Reading a nanobody interface with a MoaF-related protein, swap by swap

The target is a MoaF-related domain-containing protein from Enterobacterales, possibly just one domain of it.

Target sequence: MHSNIYPFVYKAYVFDYDGFVARVTFISETEINFEVLFGPAKGSVGNATYSTQQVSETQYLITWQEEDGGTVVHLDDFVKGQSYSHYTNARHEFFVMNGSICEVIA

The binder is a 118-residue nanobody, numbered sequentially rather than by an antibody scheme.

Starting sequence: QVKLEESGGGLVQAGGSLRLSCAASGRSFSIYSMGWFRQTPGKERELVAAIYAADGSTHYADSVKGRFTISRDNAKSTVYLQMNSLKPEDTAVYYCAAARYGPGYGYWGPGTQVTVSS

Modelled complex:
Amino acid sequence: MHSNIYPFVYKAYVFDYDGFVARVTFISETEINFEVLFGPAKGSVGNATYSTQQVSETQYLITWQEEDGGTVVHLDDFVKGQSYSHYTNARHEFFVMNGSICEVIA
Amino acid sequence: QVKLEESGGGLVQAGGSLRLSCAASGRSFSIYSMGWFRQTPGKERELVAAIYAADGSTHYADSVKGRFTISRDNAKSTVYLQMNSLKPEDTAVYYCAAARYGPGYGYWGPGTQVTVSS
């Protein structure tokens, strides 16, 4: 029977997509906080409600919509430290990125 | 959604000054990093100045450093570009842009023409 908590919940990770770097904190099973660490929007912060679909033992589809209507879709492997991110902003610009995931240890 | 509209462009003599304004409408202006870009025909848009939302720090292209100043007024949801000691090579369409997330500036105004006569 399903457990109630995915392994990334209550943890923070840095997603590095070569020229765009963000820290995402999984505050709960449904809420994240993000901070842009590098890129045009460096220092930008926000909260979002996210959903998760586990698609293999180690891979998760993690999605959220930002307050401005931008849509973020991740395919994340926290074991291999690999992420694919597809981002469509509110003005319909589309970004296809891949990069690394590193857990933030206090 | 943020919508941006520039004003303050026009014709000015070399050595003169102009102040561009960019009015933002929509919620949460203060969370957006803002930039001014310019474009001449046949060239790519170039970043002229940026001001970051988190700490208000600024960045300028070398070609305008010391002559142009970017500033913002969060209460009025407006970003400014004060352009002093203008040169004919500053002639361009100037665009206001905003960034919230991702690798680029995602929100753009329609642009305002600045023409500097010699």

The site on the target combines strands bearing Phe20, Phe34, Tyr87, Phe95 and Met97 with loops around Pro40, Glu67 and Arg91. All structures and binding outcomes here are computed estimates, and none has been measured.

Every swap is in the nanobody. Each mutant is built on and compared with the reference, the best design so far, which is initially the starting sequence.

1. Ile31 in CDR1 grazes the target's Ser44 and Glu67, while Tyr52 in CDR2 brushes Gly39, Pro40 and Lys42. What happens with I31L and Y52L together? Prediction: The pair is deleterious, and the mutant cannot be placed reliably. Even light contacts may depend on side-chain shape, though either swap could be responsible.

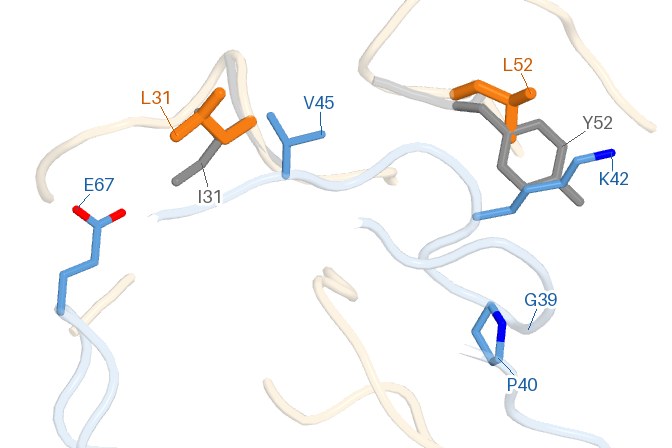
I31L and Y52L overlaid on the reference pose near Pro40, Lys42 and Glu67, with old side chains gray, new ones orange and target residues blue. Here and below, any dashes link polar atoms that lie close in one sampled model; some don't hold up in repeat predictions, and the text doesn't count them.

2. Arg100 in CDR3 rests on the target's Phe34, hydrogen-bonds to Ser44 and the Val45 backbone, and forms a salt bridge with Glu67. How does R100V fare? Prediction: It is inferior by the score, with no dependable pose. Valine probably lacks the reach and polar groups this position needs.

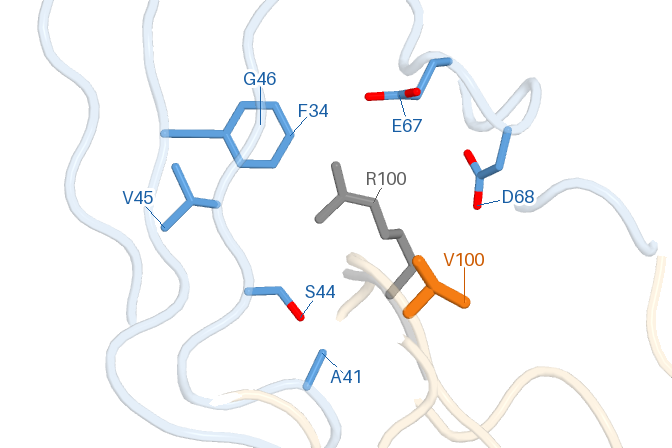
R100V with the target's Phe34, Ser44, Val45 and Glu67.

3. Gly102 in CDR3 only skims the target's Phe20, Pro40 and Tyr87. What if G102H is combined with R100G, which removes the arginine that pairs with Glu67? Prediction: The mutant is strongly deleterious and its placement uncertain. Losing the salt bridge, crowding position 102, or both could account for this.

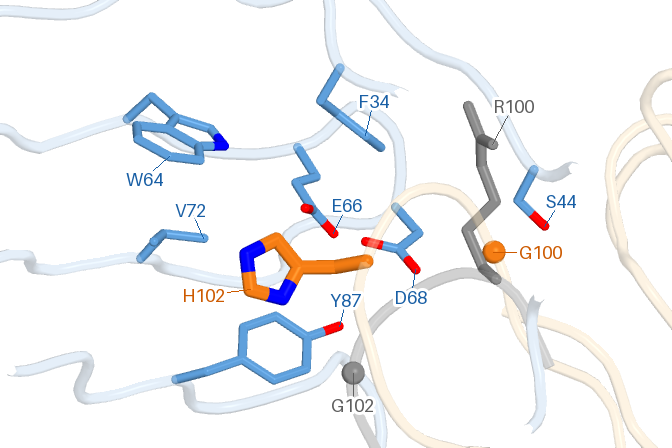
R100G and G102H near the target's Phe34, Ser44, Glu66 and Tyr87.

4. Further along CDR3, Gly106 lightly touches the target's Asn89, Arg91 and Glu93. Tyr107 hydrogen-bonds to Asp68 and lies against Ala90 and Arg91. What do G106R and Y107W do? Prediction: Together they are far inferior by the score, and no trustworthy pose emerges. The new arginine may repel the target's Arg91, and tryptophan lacks tyrosine's hydroxyl, but their effects cannot be separated.

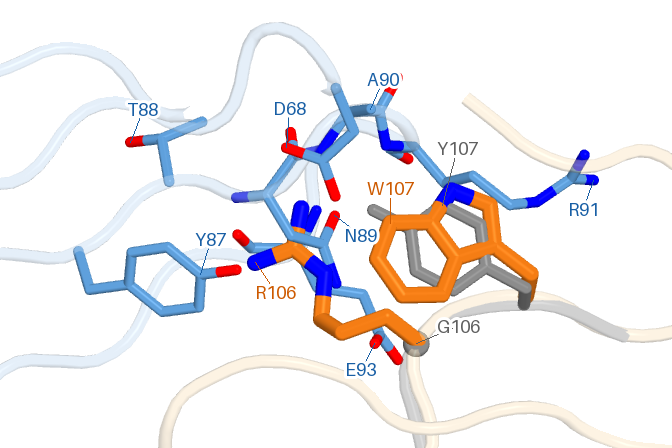
G106R and Y107W superimposed on the reference pose beside the target's Asp68, Asn89, Arg91 and Glu93.

5. Gly102 has no side chain and makes only faint contact with the target's Phe20, Pro40 and Tyr87. How does G102L behave alone? Prediction: This swap is strongly deleterious, leaving the binding mode unresolved. Despite the hydrophobic neighbors, there may be no room for leucine, or the loop may need a backbone bend that favors glycine.

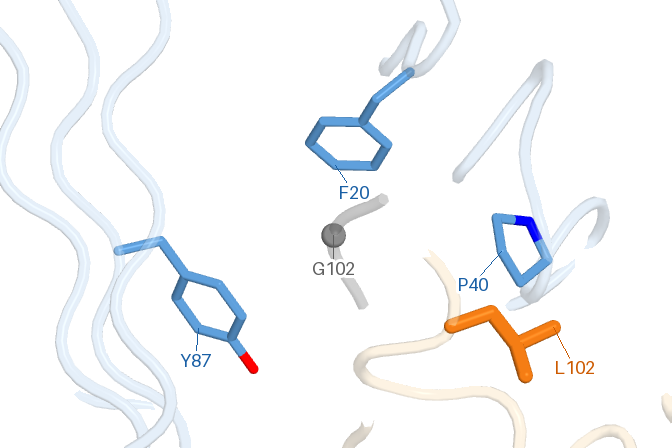
G102L overlaid on the reference pose among the target's Phe20, Pro40 and Tyr87.

6. Tyr105 in CDR3 leans on a single target residue, Pro40. What follows from Y105L? Prediction: The mutant is far inferior by the score and has no reliable pose. Aromatic faces stack well against proline rings, and leucine probably cannot reproduce that fit.

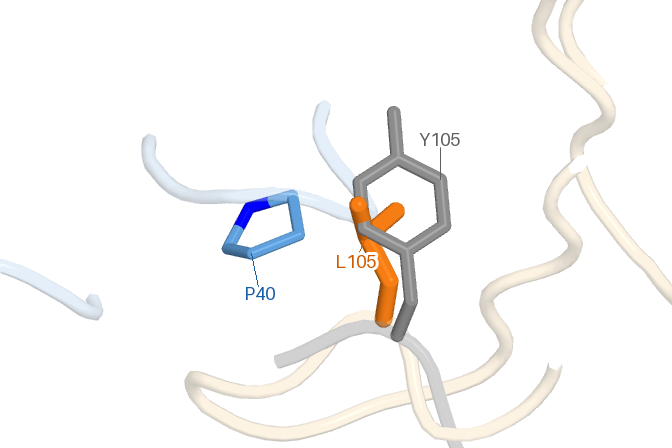
Y105L beside the target's Pro40.

7. Ser33 in CDR1 brushes the target's Pro40, Ala41 and Lys42. Tyr101 in CDR3 nestles among the target's Phe20, Phe34, Glu66, Val72 and Tyr87. What comes of S33F with Y101I? Prediction: The combination is strongly deleterious, and its docking is uncertain. Phenylalanine may crowd the target loop, while isoleucine may underfill the tyrosine's space.

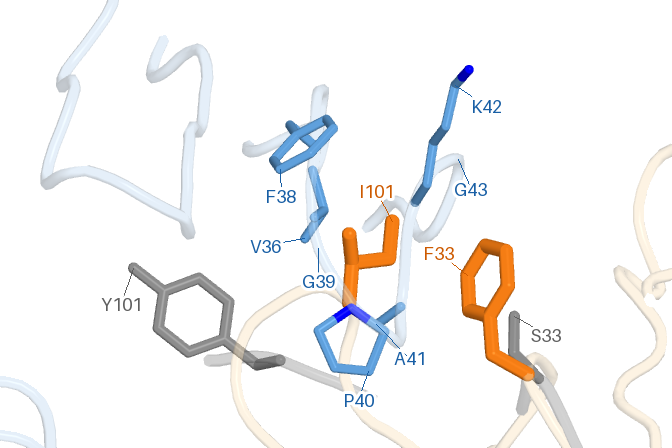
S33F and Y101I laid onto the reference pose near the target's Gly39, Pro40, Ala41 and Lys42.

8. Ile31 sits at the fringe of the target's Ser44 and Glu67, and Ser33 at the fringe of Pro40 through Lys42. How do I31V and S33N fare? Prediction: The pair is beneficial and becomes the reference. Val31 grazes only Ser44, while Asn33 hydrogen-bonds to the backbone of Pro40 and Lys42 and rests on Ala41. The binder's Tyr101 also trades contact with the target's Phe20, Val72 and Tyr87 for packing on Glu67 and Asp68, plus a hydrogen bond to Glu67. An amide suits exposed backbone, making Asn33 a plausible cause, although neither swap is tested alone.

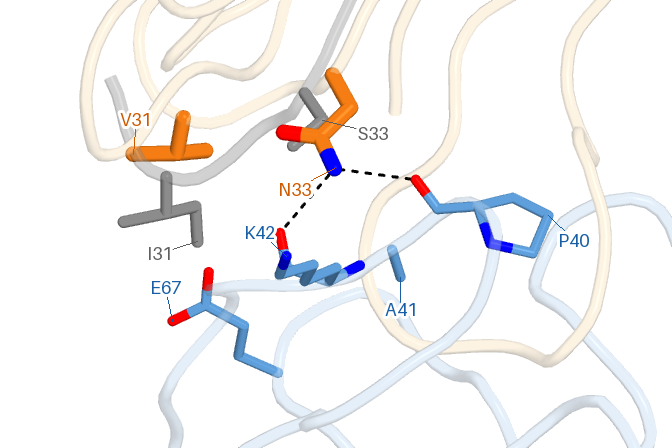
I31V and S33N with the target's Pro40, Ala41, Lys42 and Glu67.

9. Ala54 in CDR2 lies against the target's Gly43. What does A54S do? Prediction: It is about neutral, so the reference keeps alanine. Serine makes the same contact, and its hydroxyl apparently adds little.

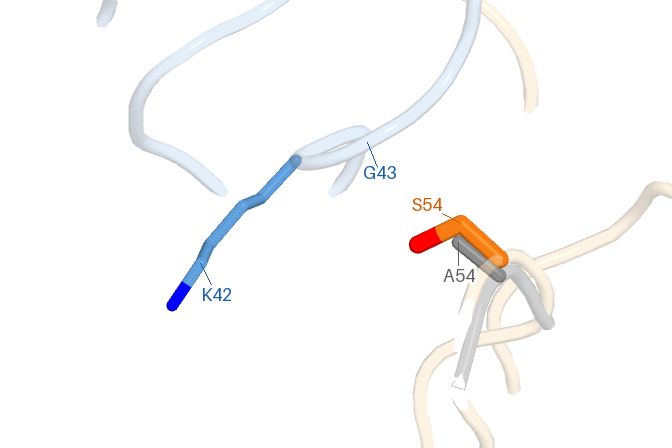
A54S beside the target's Lys42 and Gly43.

10. Ala54 still meets the target's Gly43, and Gly106 skims Asn89, Arg91 and Glu93. What about A54S together with G106A? Prediction: This mutant is superior by the score, and both swaps carry forward. The contacts are unchanged and do not explain the gain. Since A54S alone is neutral, Ala106 probably matters, perhaps by stiffening CDR3, though it may need the serine as well.

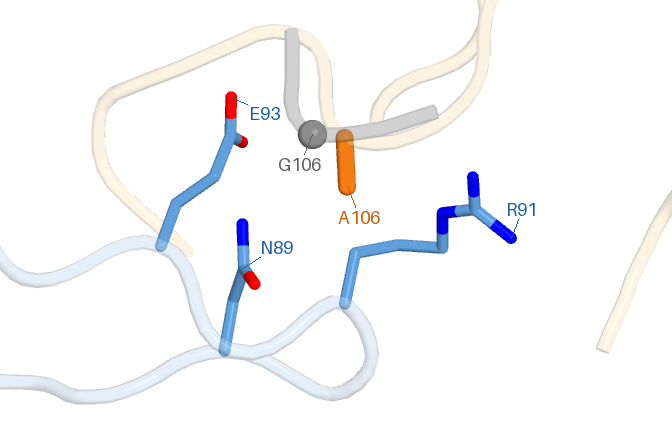
G106A near the target's Asn89, Arg91 and Glu93.

11. Tyr101 now packs against the target's Phe34, Glu66, Glu67 and Asp68 and hydrogen-bonds to Glu67. What is the effect of Y101L? Prediction: The swap is deleterious. Leucine keeps Phe34 and Glu66 but loses Glu67 and Asp68, suggesting that this partly acidic patch favors tyrosine's length and hydroxyl.

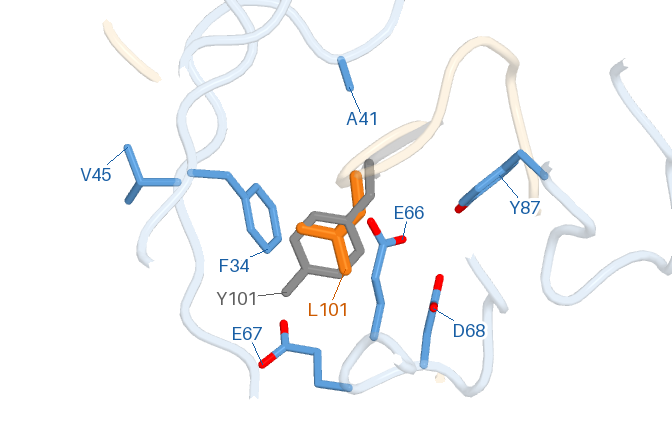
Y101L among the target's Phe34, Glu66, Glu67 and Asp68.

12. Ala106 makes only glancing contact with the target's Asn89, Arg91 and Glu93. How does A106E compare? Prediction: It is superior by the score and becomes the reference. Glutamate packs against Asn89, so added reach probably helps. Its charge may also suit nearby Arg91, although no salt bridge appears.

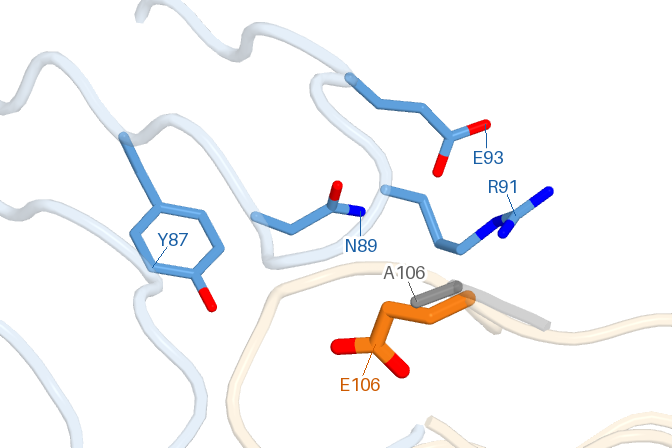
A106E with the target's Tyr87, Asn89, Arg91 and Glu93.

13. Arg100 now makes a backbone hydrogen bond with the target's Ser44 and a salt bridge with Glu67. What happens with R100K? Prediction: The swap is strongly deleterious. Lysine keeps both interactions, and the binder's Glu106 even gains a backbone hydrogen bond with the target's Arg91, so the contacts do not explain the drop. Arginine's broad, flat tip may matter beyond its charge, which would also fit the valine and glycine mutants.

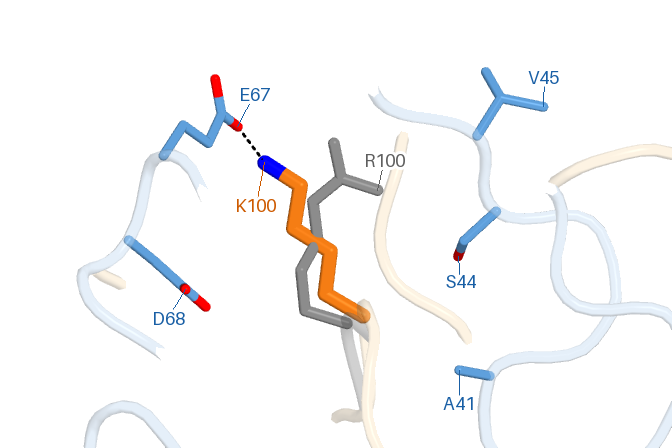
R100K near the target's Ser44, Val45, Glu67 and Asp68.

14. Ser54 sits against the target's Gly43, and Ala99 in CDR3 against Pro40. What results from S54P with A99M? Prediction: The mutant is far inferior by the score and cannot be positioned with confidence. Proline may distort CDR2, or methionine may be too long for the space beside Pro40.

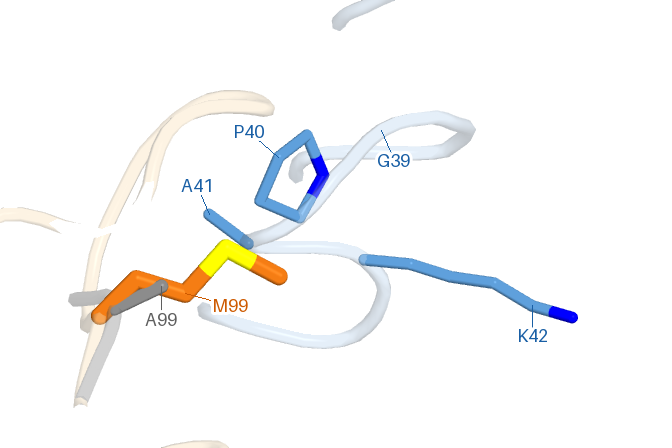
A99M superimposed on the reference pose beside the target's Gly39, Pro40, Ala41 and Lys42.

15. Pro103 in CDR3 contacts the target's Phe20, Tyr87, Phe95 and Met97. How does P103T fare? Prediction: It is strongly deleterious, with no convincing pose. Proline probably both fixes the loop's shape and fits this hydrophobic cluster, whereas threonine is more flexible and more polar.

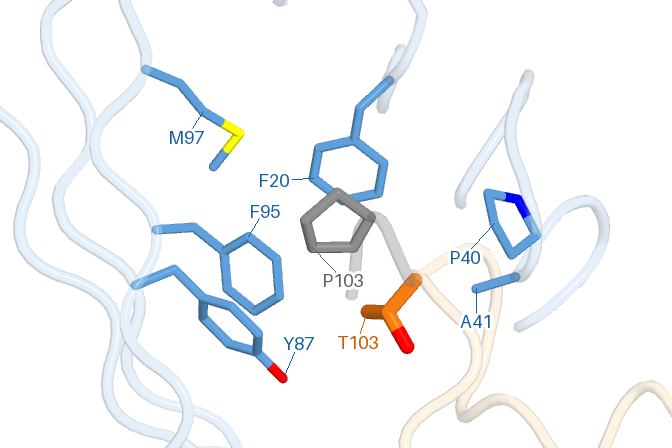
P103T overlaid on the reference pose among the target's Phe20, Tyr87, Phe95 and Met97.

16. Gly102 grazes the target's Phe20, Ala41 and Tyr87, and Gly104, also in CDR3, grazes Pro40. What do G102R and G104D bring? Prediction: The pair is far inferior by the score, and the pose is in doubt. Charged side chains may suit these largely nonpolar surroundings poorly. The leucine result suggests that bulk at 102 could suffice, so the effect of Asp104 is unknown.

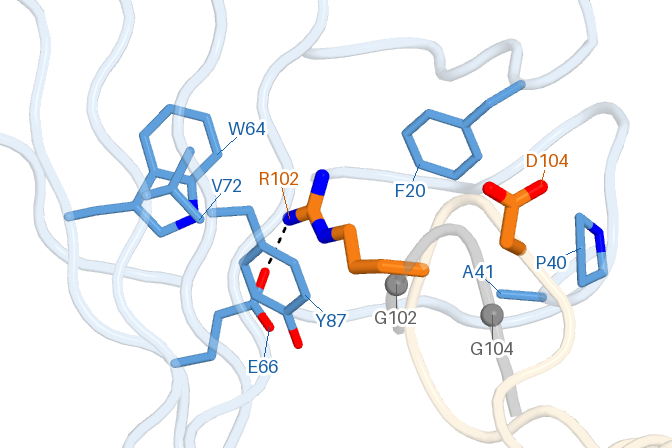
G102R and G104D near the target's Phe20, Pro40, Ala41 and Tyr87.

17. Ala99 rests on the target's Pro40, and Pro103 on Phe20, Tyr87, Phe95 and Met97. What about A99F with P103G? Prediction: The combination is strongly deleterious and yields no reliable placement. Phenylalanine may crowd Pro40, while glycine gives up proline's packing and rigidity; either could be enough.

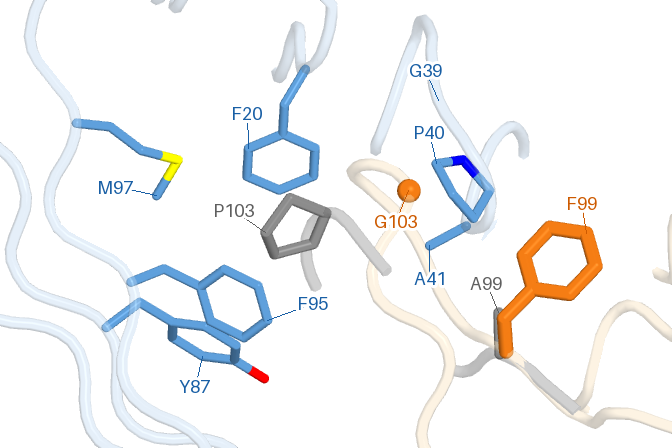
A99F and P103G laid onto the reference pose near the target's Phe20, Pro40, Phe95 and Met97.

The best design overall is mutant 12, carrying I31V, S33N, A54S and G106E. It is far superior to the start by the score, and its interface is modelled with confidence.

Final sequence: QVKLEESGGGLVQAGGSLRLSCAASGRSFSVYNMGWFRQTPGKERELVAAIYASDGSTHYADSVKGRFTISRDNAKSTVYLQMNSLKPEDTAVYYCAAARYGPGYEYWGPGTQVTVSS

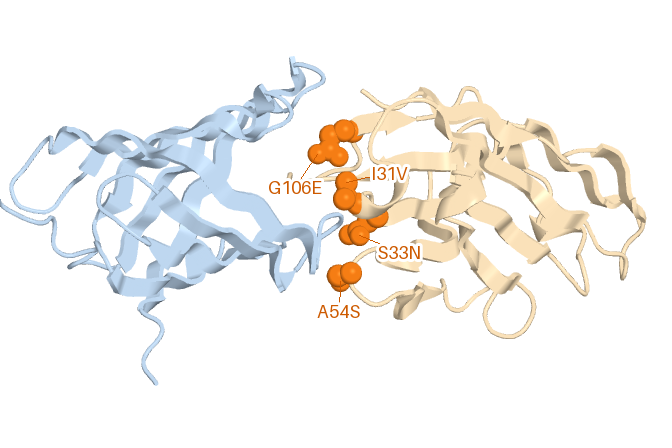
The final complex, with the target pale blue, the binder pale orange and side chains that differ from the start as orange spheres.

What does this target want from a binder? The predictions favor an intact CDR3 core: arginine at 100 for the target's Glu67, tyrosine at 101 between Phe34 and the acidic residues 66 to 68, glycine at 102, proline at 103 against the hydrophobic cluster, and tyrosine at 105 on Pro40. Around that core, they favor glutamate at 106 against the target's Asn89 and asparagine at 33, tested with Val31, for the backbone of the Pro40 loop. Alanine and serine both suit position 54.

The predictions argue against replacing Arg100, even with lysine, exchanging Tyr101 or Tyr105 for aliphatic residues, adding bulk at 102, or removing Pro103. Keeping Tyr52, Ala99, Gly104 and Tyr107 and avoiding bulk at 33 also look prudent, though that evidence comes only from paired swaps.